# Side-chain swaps in a nanobody against a nuclear transport factor 2 family protein

The target is a nuclear transport factor 2 family protein from Streptomycetaceae.

Target sequence: MPTEEHMRAAMQKYLDALNALDVVGALALFGQGSTVEDPVGSGVAPAIERLPEMFGQIPDGATFVLDTPIRTSHGNAAAMAFTTRVILDGEPIEVRAVDVMEFDDEGWITHMNAYTGPSDVIRGR

Starting nanobody, numbered sequentially along the chain: DVQLVESGGGLVQAGGSLGLSCAASGTIDTVLMMGWYRQAPGKQREMVATSIVEDRIYYADSAKGRFTISRDNAKNTVYLQMNSLKPEDTAVYYCNYIVLGKGYKVENYWGQGTQVTVSS

In silico complex, binder last:
């Protein structure tokens, strides 16, 4: 069973990897055969395939910032709410999301769900 | 393009040992995973051992304690040392590389397979 401190650190490392466009660093947090659904509704895919695809779509200059402290649980899961900020064709865009990650007993991520809906896209700020 | 060359298969008696190797040729930027899979006649291909980013290693339950995966990153070569072999280890063994290509494109390569036969 991973500790709260381990899960919190792993979530922070994933956010740091997003900001660094470090897909290898992100994948290092995931276990063998792990999966991702990002966003929820798009279908479940292997992390080793989906994360590189996602990182490749991140616009230049995007930043990923926590909205609130990372939340752990009484179990093997943790969640974080964050905002992605990007400028696209001169227009500032914010996208809000919540990532929820499940961990195995050795502390590796086994599944990640990302919750973000059409109303979470904010333009012109 | 990446080409994989497997070697080391063959016929061995139960209780024996065999070492497999798989060398990747061509230009490779980043290897996300190297691994060994096997397929016995009439069965689905199954994972035997994998080495993923930062050299984290996983074994199938059937391989734990008997098989050892290792890698030589300088040669882009992955090895599988198989000890205490059993007839049920008889299969075609395939190496697998998952590589991060240009533009974050994931490329999945398989070897042609090498036969391992363990006689009782």

Every structure and binding effect described here is a computed prediction, not a measurement.

## Step 1: Y58T+Y104E

Problem: The starting nanobody is the first template, the best design so far. Its Tyr58 in CDR2 lies against target Gly31 and Gln32, hydrogen-bonding to the latter's backbone. Its Tyr104 in CDR3 meets target Val23, Phe55 and Gly56 and hydrogen-bonds to the Leu21 backbone. Can threonine and glutamate replace them?

Solution: By the model, this variant is far less likely to bind. It has no reliable placement on the target, probably because neither replacement offers a ring's broad surface.

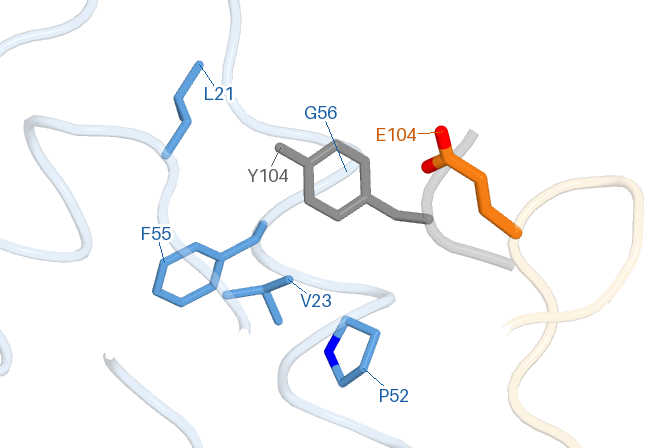
Y104E near target Leu21, Val23, Pro52, Phe55 and Gly56, with the old side chain gray, the new one orange and target residues blue. Here and below, any dashes link polar atoms that lie close in one sampled model; a bond that most other predictions lack is treated as absent in the text.

## Step 2: E54G+Y58N

Problem: In CDR2, binder Glu54 grazes target Ala28, while binder Tyr58 covers target Gly31 and Gln32. What happens with glycine and asparagine?

Solution: Predicted binding becomes much less likely, and no clear complex emerges. Losing the ring may cost packing, and glycine may loosen the loop.

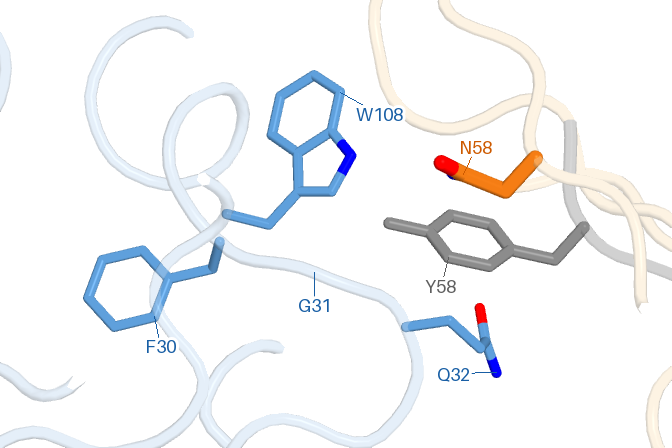
Y58N beside target Phe30, Gly31, Gln32 and Trp108.

## Step 3: Y58K+I98A

Problem: Lysine replaces binder Tyr58 beside target Gly31 and Gln32, and alanine replaces CDR3's Ile98, which touches target Ile48. How does the pair fare?

Solution: The model finds it far less likely to bind and cannot place it with confidence. Both swaps plausibly remove useful nonpolar contact.

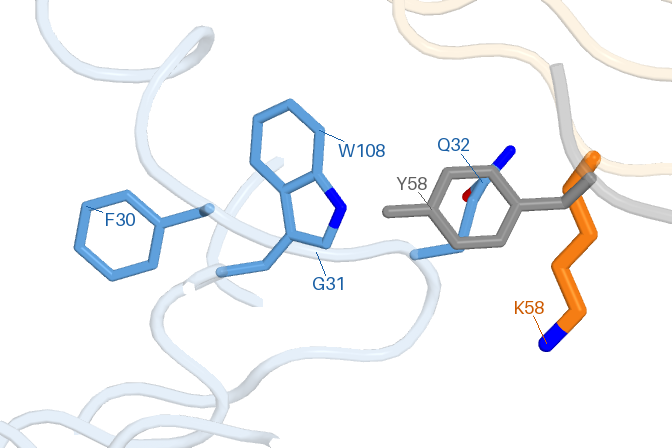
Y58K with target Phe30, Gly31, Gln32 and Trp108.

## Step 4: L32F+I52T

Problem: Binder Leu32 in CDR1 rests against target Leu27 and Ile48, and binder Ile52 in CDR2 brushes target Phe30 and Gln32. What if the first grows and the second turns polar?

Solution: Binding is much less likely in the model, with no dependable arrangement. Phenylalanine may crowd its site, or threonine may offer too little surface.

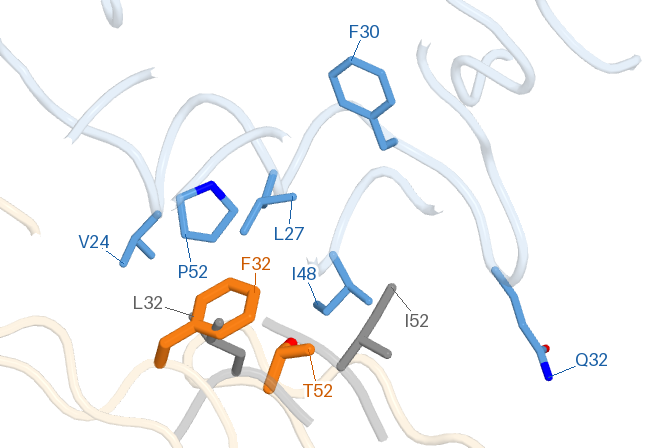
L32F+I52T among target Val24, Leu27, Phe30, Gln32, Ile48 and Pro52.

## Step 5: I52M+Y58F

Problem: Binder Ile52, skimming target Phe30 and Gln32, becomes unbranched methionine. Binder Tyr58, hydrogen-bonded to the target's Gln32 backbone, keeps its ring without the hydroxyl. What follows?

Solution: This design is far more likely to bind, by the model, and becomes the template. Met52 settles against target Gln32. Phe58 gives up the hydrogen bond but keeps target Gly31 and Gln32 and adds Trp108. Binder Arg56 gains contact with target Ala28 and a hydrogen bond to the Leu27 backbone. A flexible chain and a nonpolar ring may seat CDR2 better, though neither swap can be credited alone.

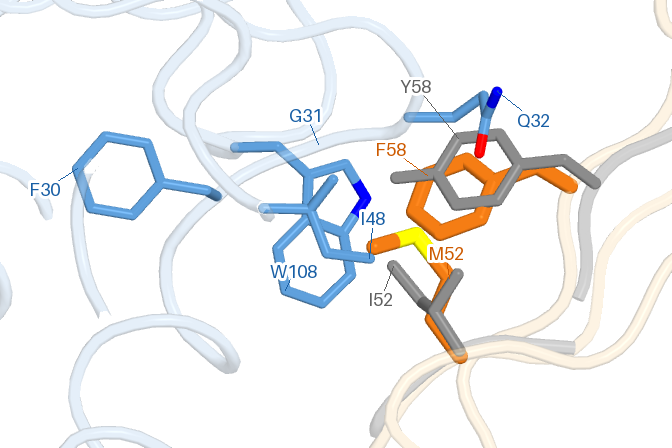
I52M+Y58F with target Phe30, Gly31, Gln32, Ile48 and Trp108.

## Step 6: I98L+Y104V

Problem: Binder Ile98 touches target Ile48. Binder Tyr104 spans target Val23, Pro52, Phe55 and Gly56 and bonds to the Leu21 backbone. Will other hydrophobic residues serve?

Solution: The prediction makes binding far less likely and leaves the complex unresolved. Valine probably lacks tyrosine's reach, and its side chain cannot hydrogen-bond. Leucine's own effect is unknown.

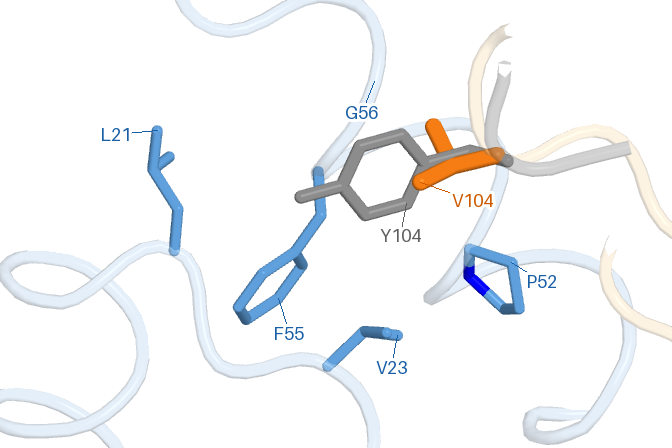
Y104V facing target Leu21, Val23, Pro52, Phe55 and Gly56.

## Step 7: L32N+I98W

Problem: Binder Leu32 and Ile98 both meet target Ile48, and the leucine also reaches target Leu27. How do asparagine and tryptophan compare?

Solution: They leave the nanobody much less likely to bind, by the model, and its position uncertain. An amide may suit this greasy patch poorly, and tryptophan may be too bulky.

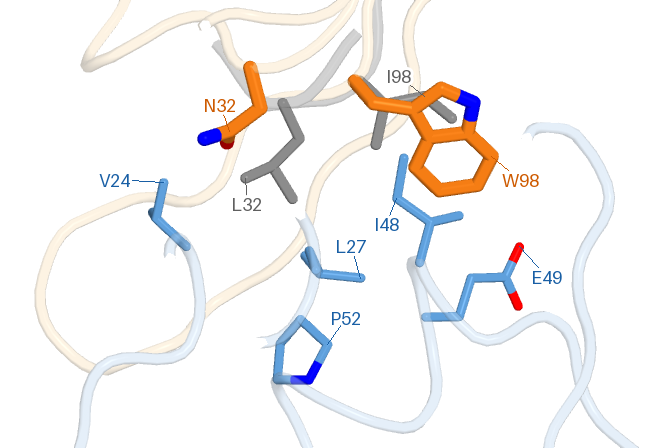
L32N+I98W laid onto the earlier design's pose, with target Val24, Leu27, Ile48, Glu49 and Pro52.

## Step 8: F58N+G103K

Problem: Binder Phe58 covers target Gly31, Gln32 and Trp108, whereas Gly103 in CDR3 makes no lasting contact. What do asparagine and lysine do here?

Solution: The modelled chance of binding falls sharply. Asn58 retains only target Gln32, binder Arg56 stops resting against target Ala28, and Lys103 finds no regular partner. The missing ring is the likelier cause, although replacing glycine could also strain CDR3.

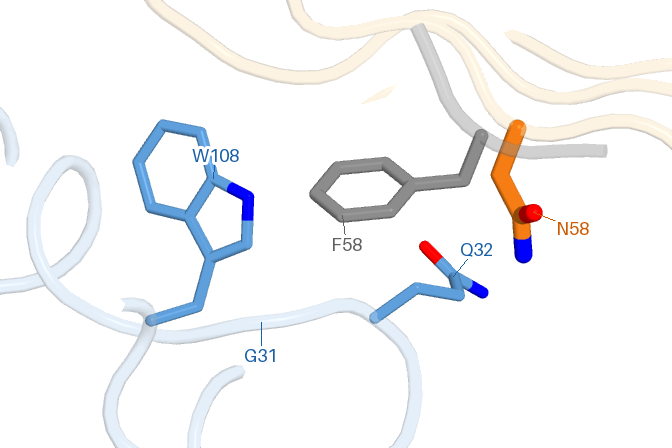
F58N next to target Gly31, Gln32 and Trp108.

## Step 9: M34V+I57L

Problem: Neither binder Met34 in CDR1 nor Ile57 in CDR2 consistently touches the target. Do valine and leucine make a difference?

Solution: The model rates this variant more likely to bind, so both swaps enter the template. Neither new residue holds a target contact, which leaves the gain unexplained. Better internal support for the loops is one possibility.

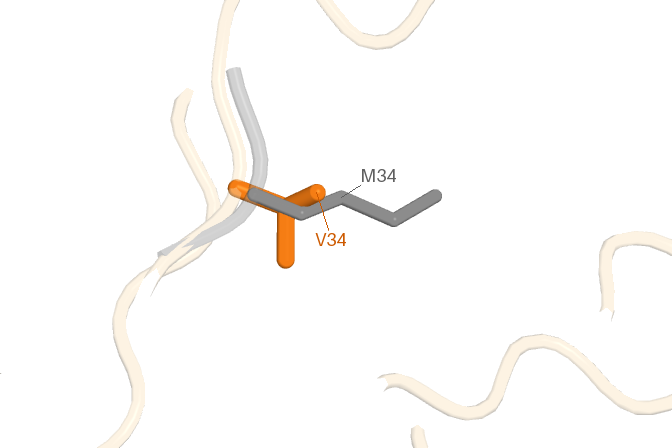
M34V, with no target residue close enough to be drawn.

## Step 10: F58G+Y104Q

Problem: Binder Phe58 lies on target Gly31, Gln32 and Trp108, and binder Tyr104 engages target Leu21, Val23, Phe55 and Gly56. Can glycine and glutamine take over?

Solution: With them, computed binding is far less likely, and no trustworthy complex forms. Glutamine can hydrogen-bond, but neither replacement seems able to supply a ring's packing.

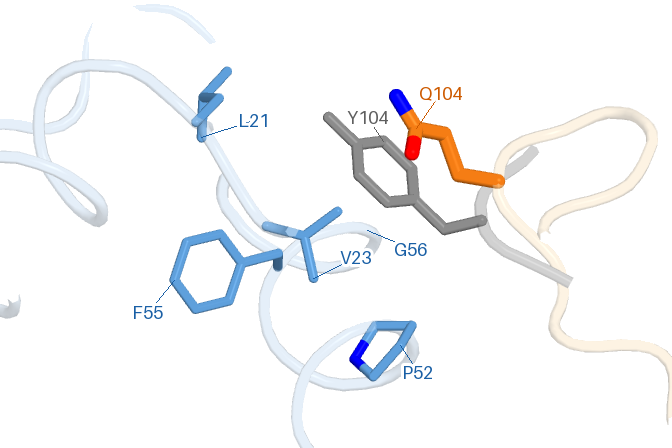
Y104Q near target Leu21, Val23, Pro52, Phe55 and Gly56.

## Step 11: E54D+L100V

Problem: In this template, binder Glu54 leans on target Ala28, and CDR3's Leu100 on target Pro52. What if each keeps its chemistry but is one carbon shorter?

Solution: The shortened design is much less likely to bind, according to the model, and lacks a convincing placement. Reach may matter at either position or both.

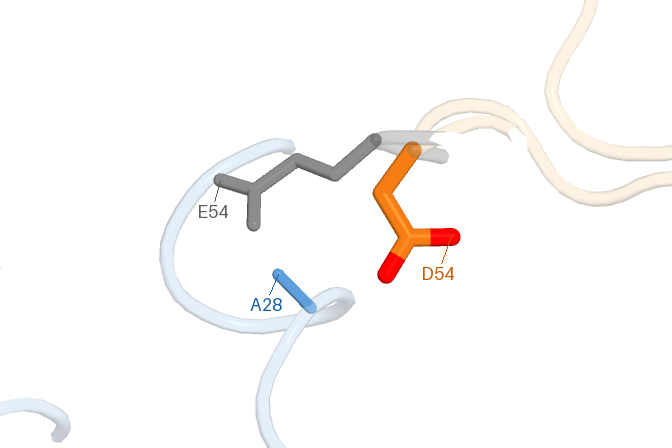
E54D beside target Ala28.

## Step 12: E54G+F58Y

Problem: Binder Glu54, against target Ala28, becomes glycine. Binder Phe58, against target Gly31, Gln32 and Trp108, regains its hydroxyl. Which way does the prediction move?

Solution: Binding becomes far less likely, by the model. Tyr58 recovers the hydrogen bond to the target's Gln32 backbone but loses Gly31 and Trp108, and Gly54 only grazes target Ala28. Binder Val53 and Arg56 lose their packing against that alanine, as does binder Thr50 against target Gln32, although binder Met52 picks up target Gly31. The restored bond apparently cannot offset a looser CDR2, which either swap could cause.

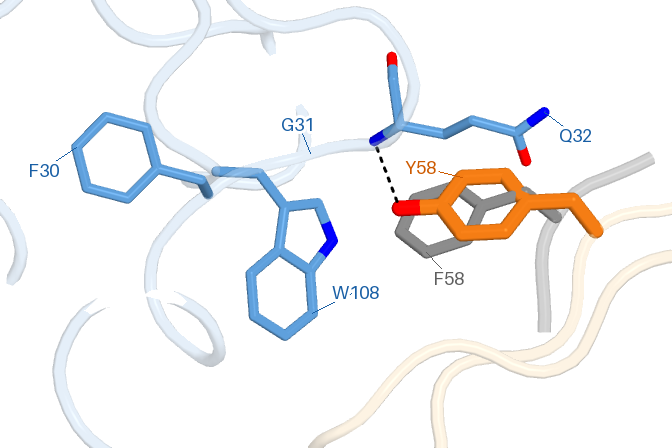
F58Y with target Phe30, Gly31, Gln32 and Trp108.

## Step 13: R56L+F58I

Problem: Binder Arg56 hydrogen-bonds to the target backbone at Leu27, Ala28 and Phe30 and touches Trp108. Binder Phe58 meets target Gly31, Gln32 and Trp108. Do leucine and isoleucine suit this surface?

Solution: The model judges the pair far less likely to bind and settles on no firm arrangement. Leucine's side chain cannot donate hydrogen bonds to backbone carbonyls, which probably compounds the loss of the ring.

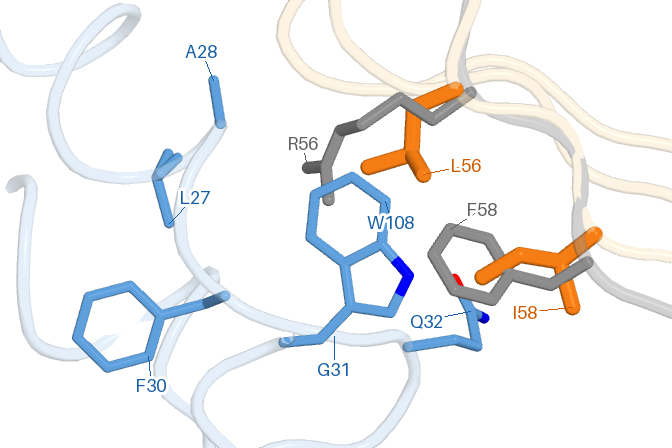
R56L+F58I among target Leu27, Ala28, Phe30, Gly31, Gln32 and Trp108.

## Step 14: L32A+I98G

Problem: Binder Leu32 contacts target Leu27 and shares target Ile48 with binder Ile98. What comes of making both side chains small?

Solution: The predicted likelihood of binding drops steeply, with no well-defined complex. Alanine and glycine presumably leave this hydrophobic patch uncovered.

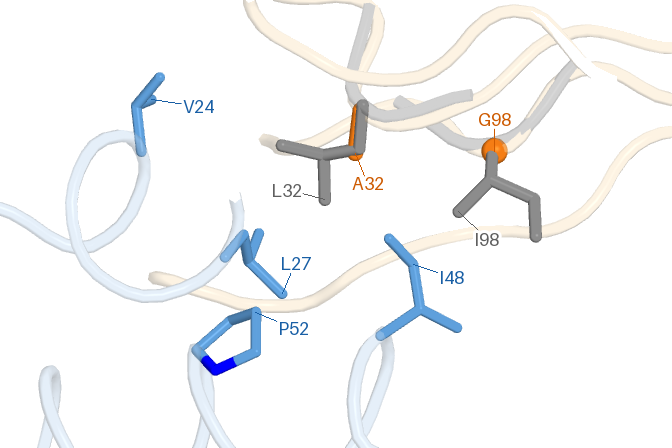
L32A+I98G opposite target Val24, Leu27, Ile48 and Pro52.

## Step 15: M33Q+V99L

Problem: Binder Met33 in CDR1 touches target Ile48, while Val99 in CDR3 has no persistent target contact. How do glutamine and leucine fare?

Solution: The result is more likely to bind, by the model, and both swaps are kept. Gln33 still meets target Ile48, perhaps because it is similar in length to methionine, and Leu99 gains no regular partner. These contacts do not explain the improvement.

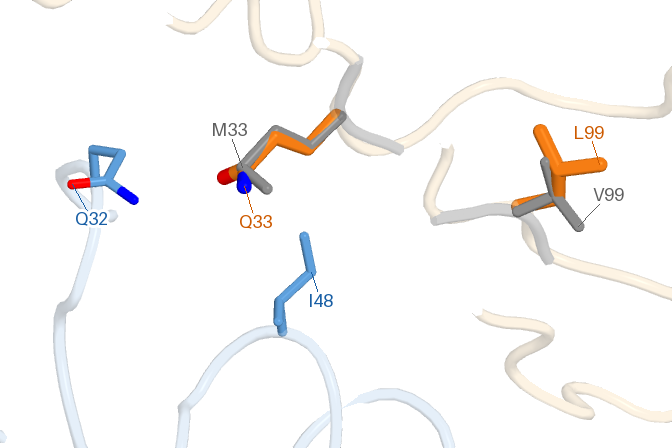
M33Q+V99L with target Gln32 and Ile48.

## The design with M33Q+M34V+I52M+I57L+Y58F+V99L

The best design overall carries the swaps from steps 5, 9 and 15. By the model, it is far more likely to bind than the starting nanobody, and its interface is confidently predicted.

Final sequence: DVQLVESGGGLVQAGGSLGLSCAASGTIDTVLQVGWYRQAPGKQREMVATSMVEDRLFYADSAKGRFTISRDNAKNTVYLQMNSLKPEDTAVYYCNYILLGKGYKVENYWGQGTQVTVSS

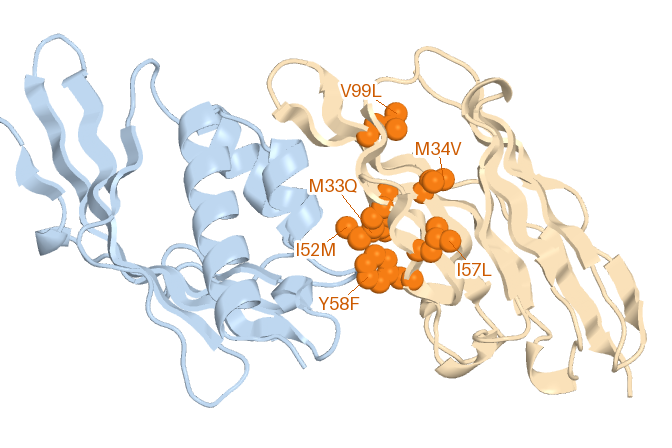
The whole final complex, with the target pale blue, the binder pale orange and side chains that differ from the start as orange spheres.

## What this target wants from a binder

Because swaps come in pairs, preferences at single positions are inferences. In CDR2, the predictions favor Phe58 as a nonpolar ring against target Gly31, Gln32 and Trp108, and Arg56 as a hydrogen-bond donor to the target backbone. Binder Val53 and Glu54 cover target Ala28. Flexible binder Met52 joins Thr50 and framework Met47 around target Gln32, which also hydrogen-bonds to framework Tyr37.

On the target's helices, the predictions favor medium-sized aliphatic side chains: binder Leu32 and Ile98 against target Ile48, and binder Leu100 and Val106 against target Pro52. Binder Tyr104 adds a broad ring across target Val23, Pro52, Phe55 and Gly56, plus a hydrogen bond to the Leu21 backbone.

The predictions disfavor pairs that remove the ring at binder position 58 or 104, replace Arg56, alter Leu32 or Ile98, or shorten Glu54 or Leu100. They favor close packing across CDR2 even at the cost of Tyr58's hydrogen bond, and leave room for conservative swaps at positions such as 34, 57 and 99, next to the residues that touch the target.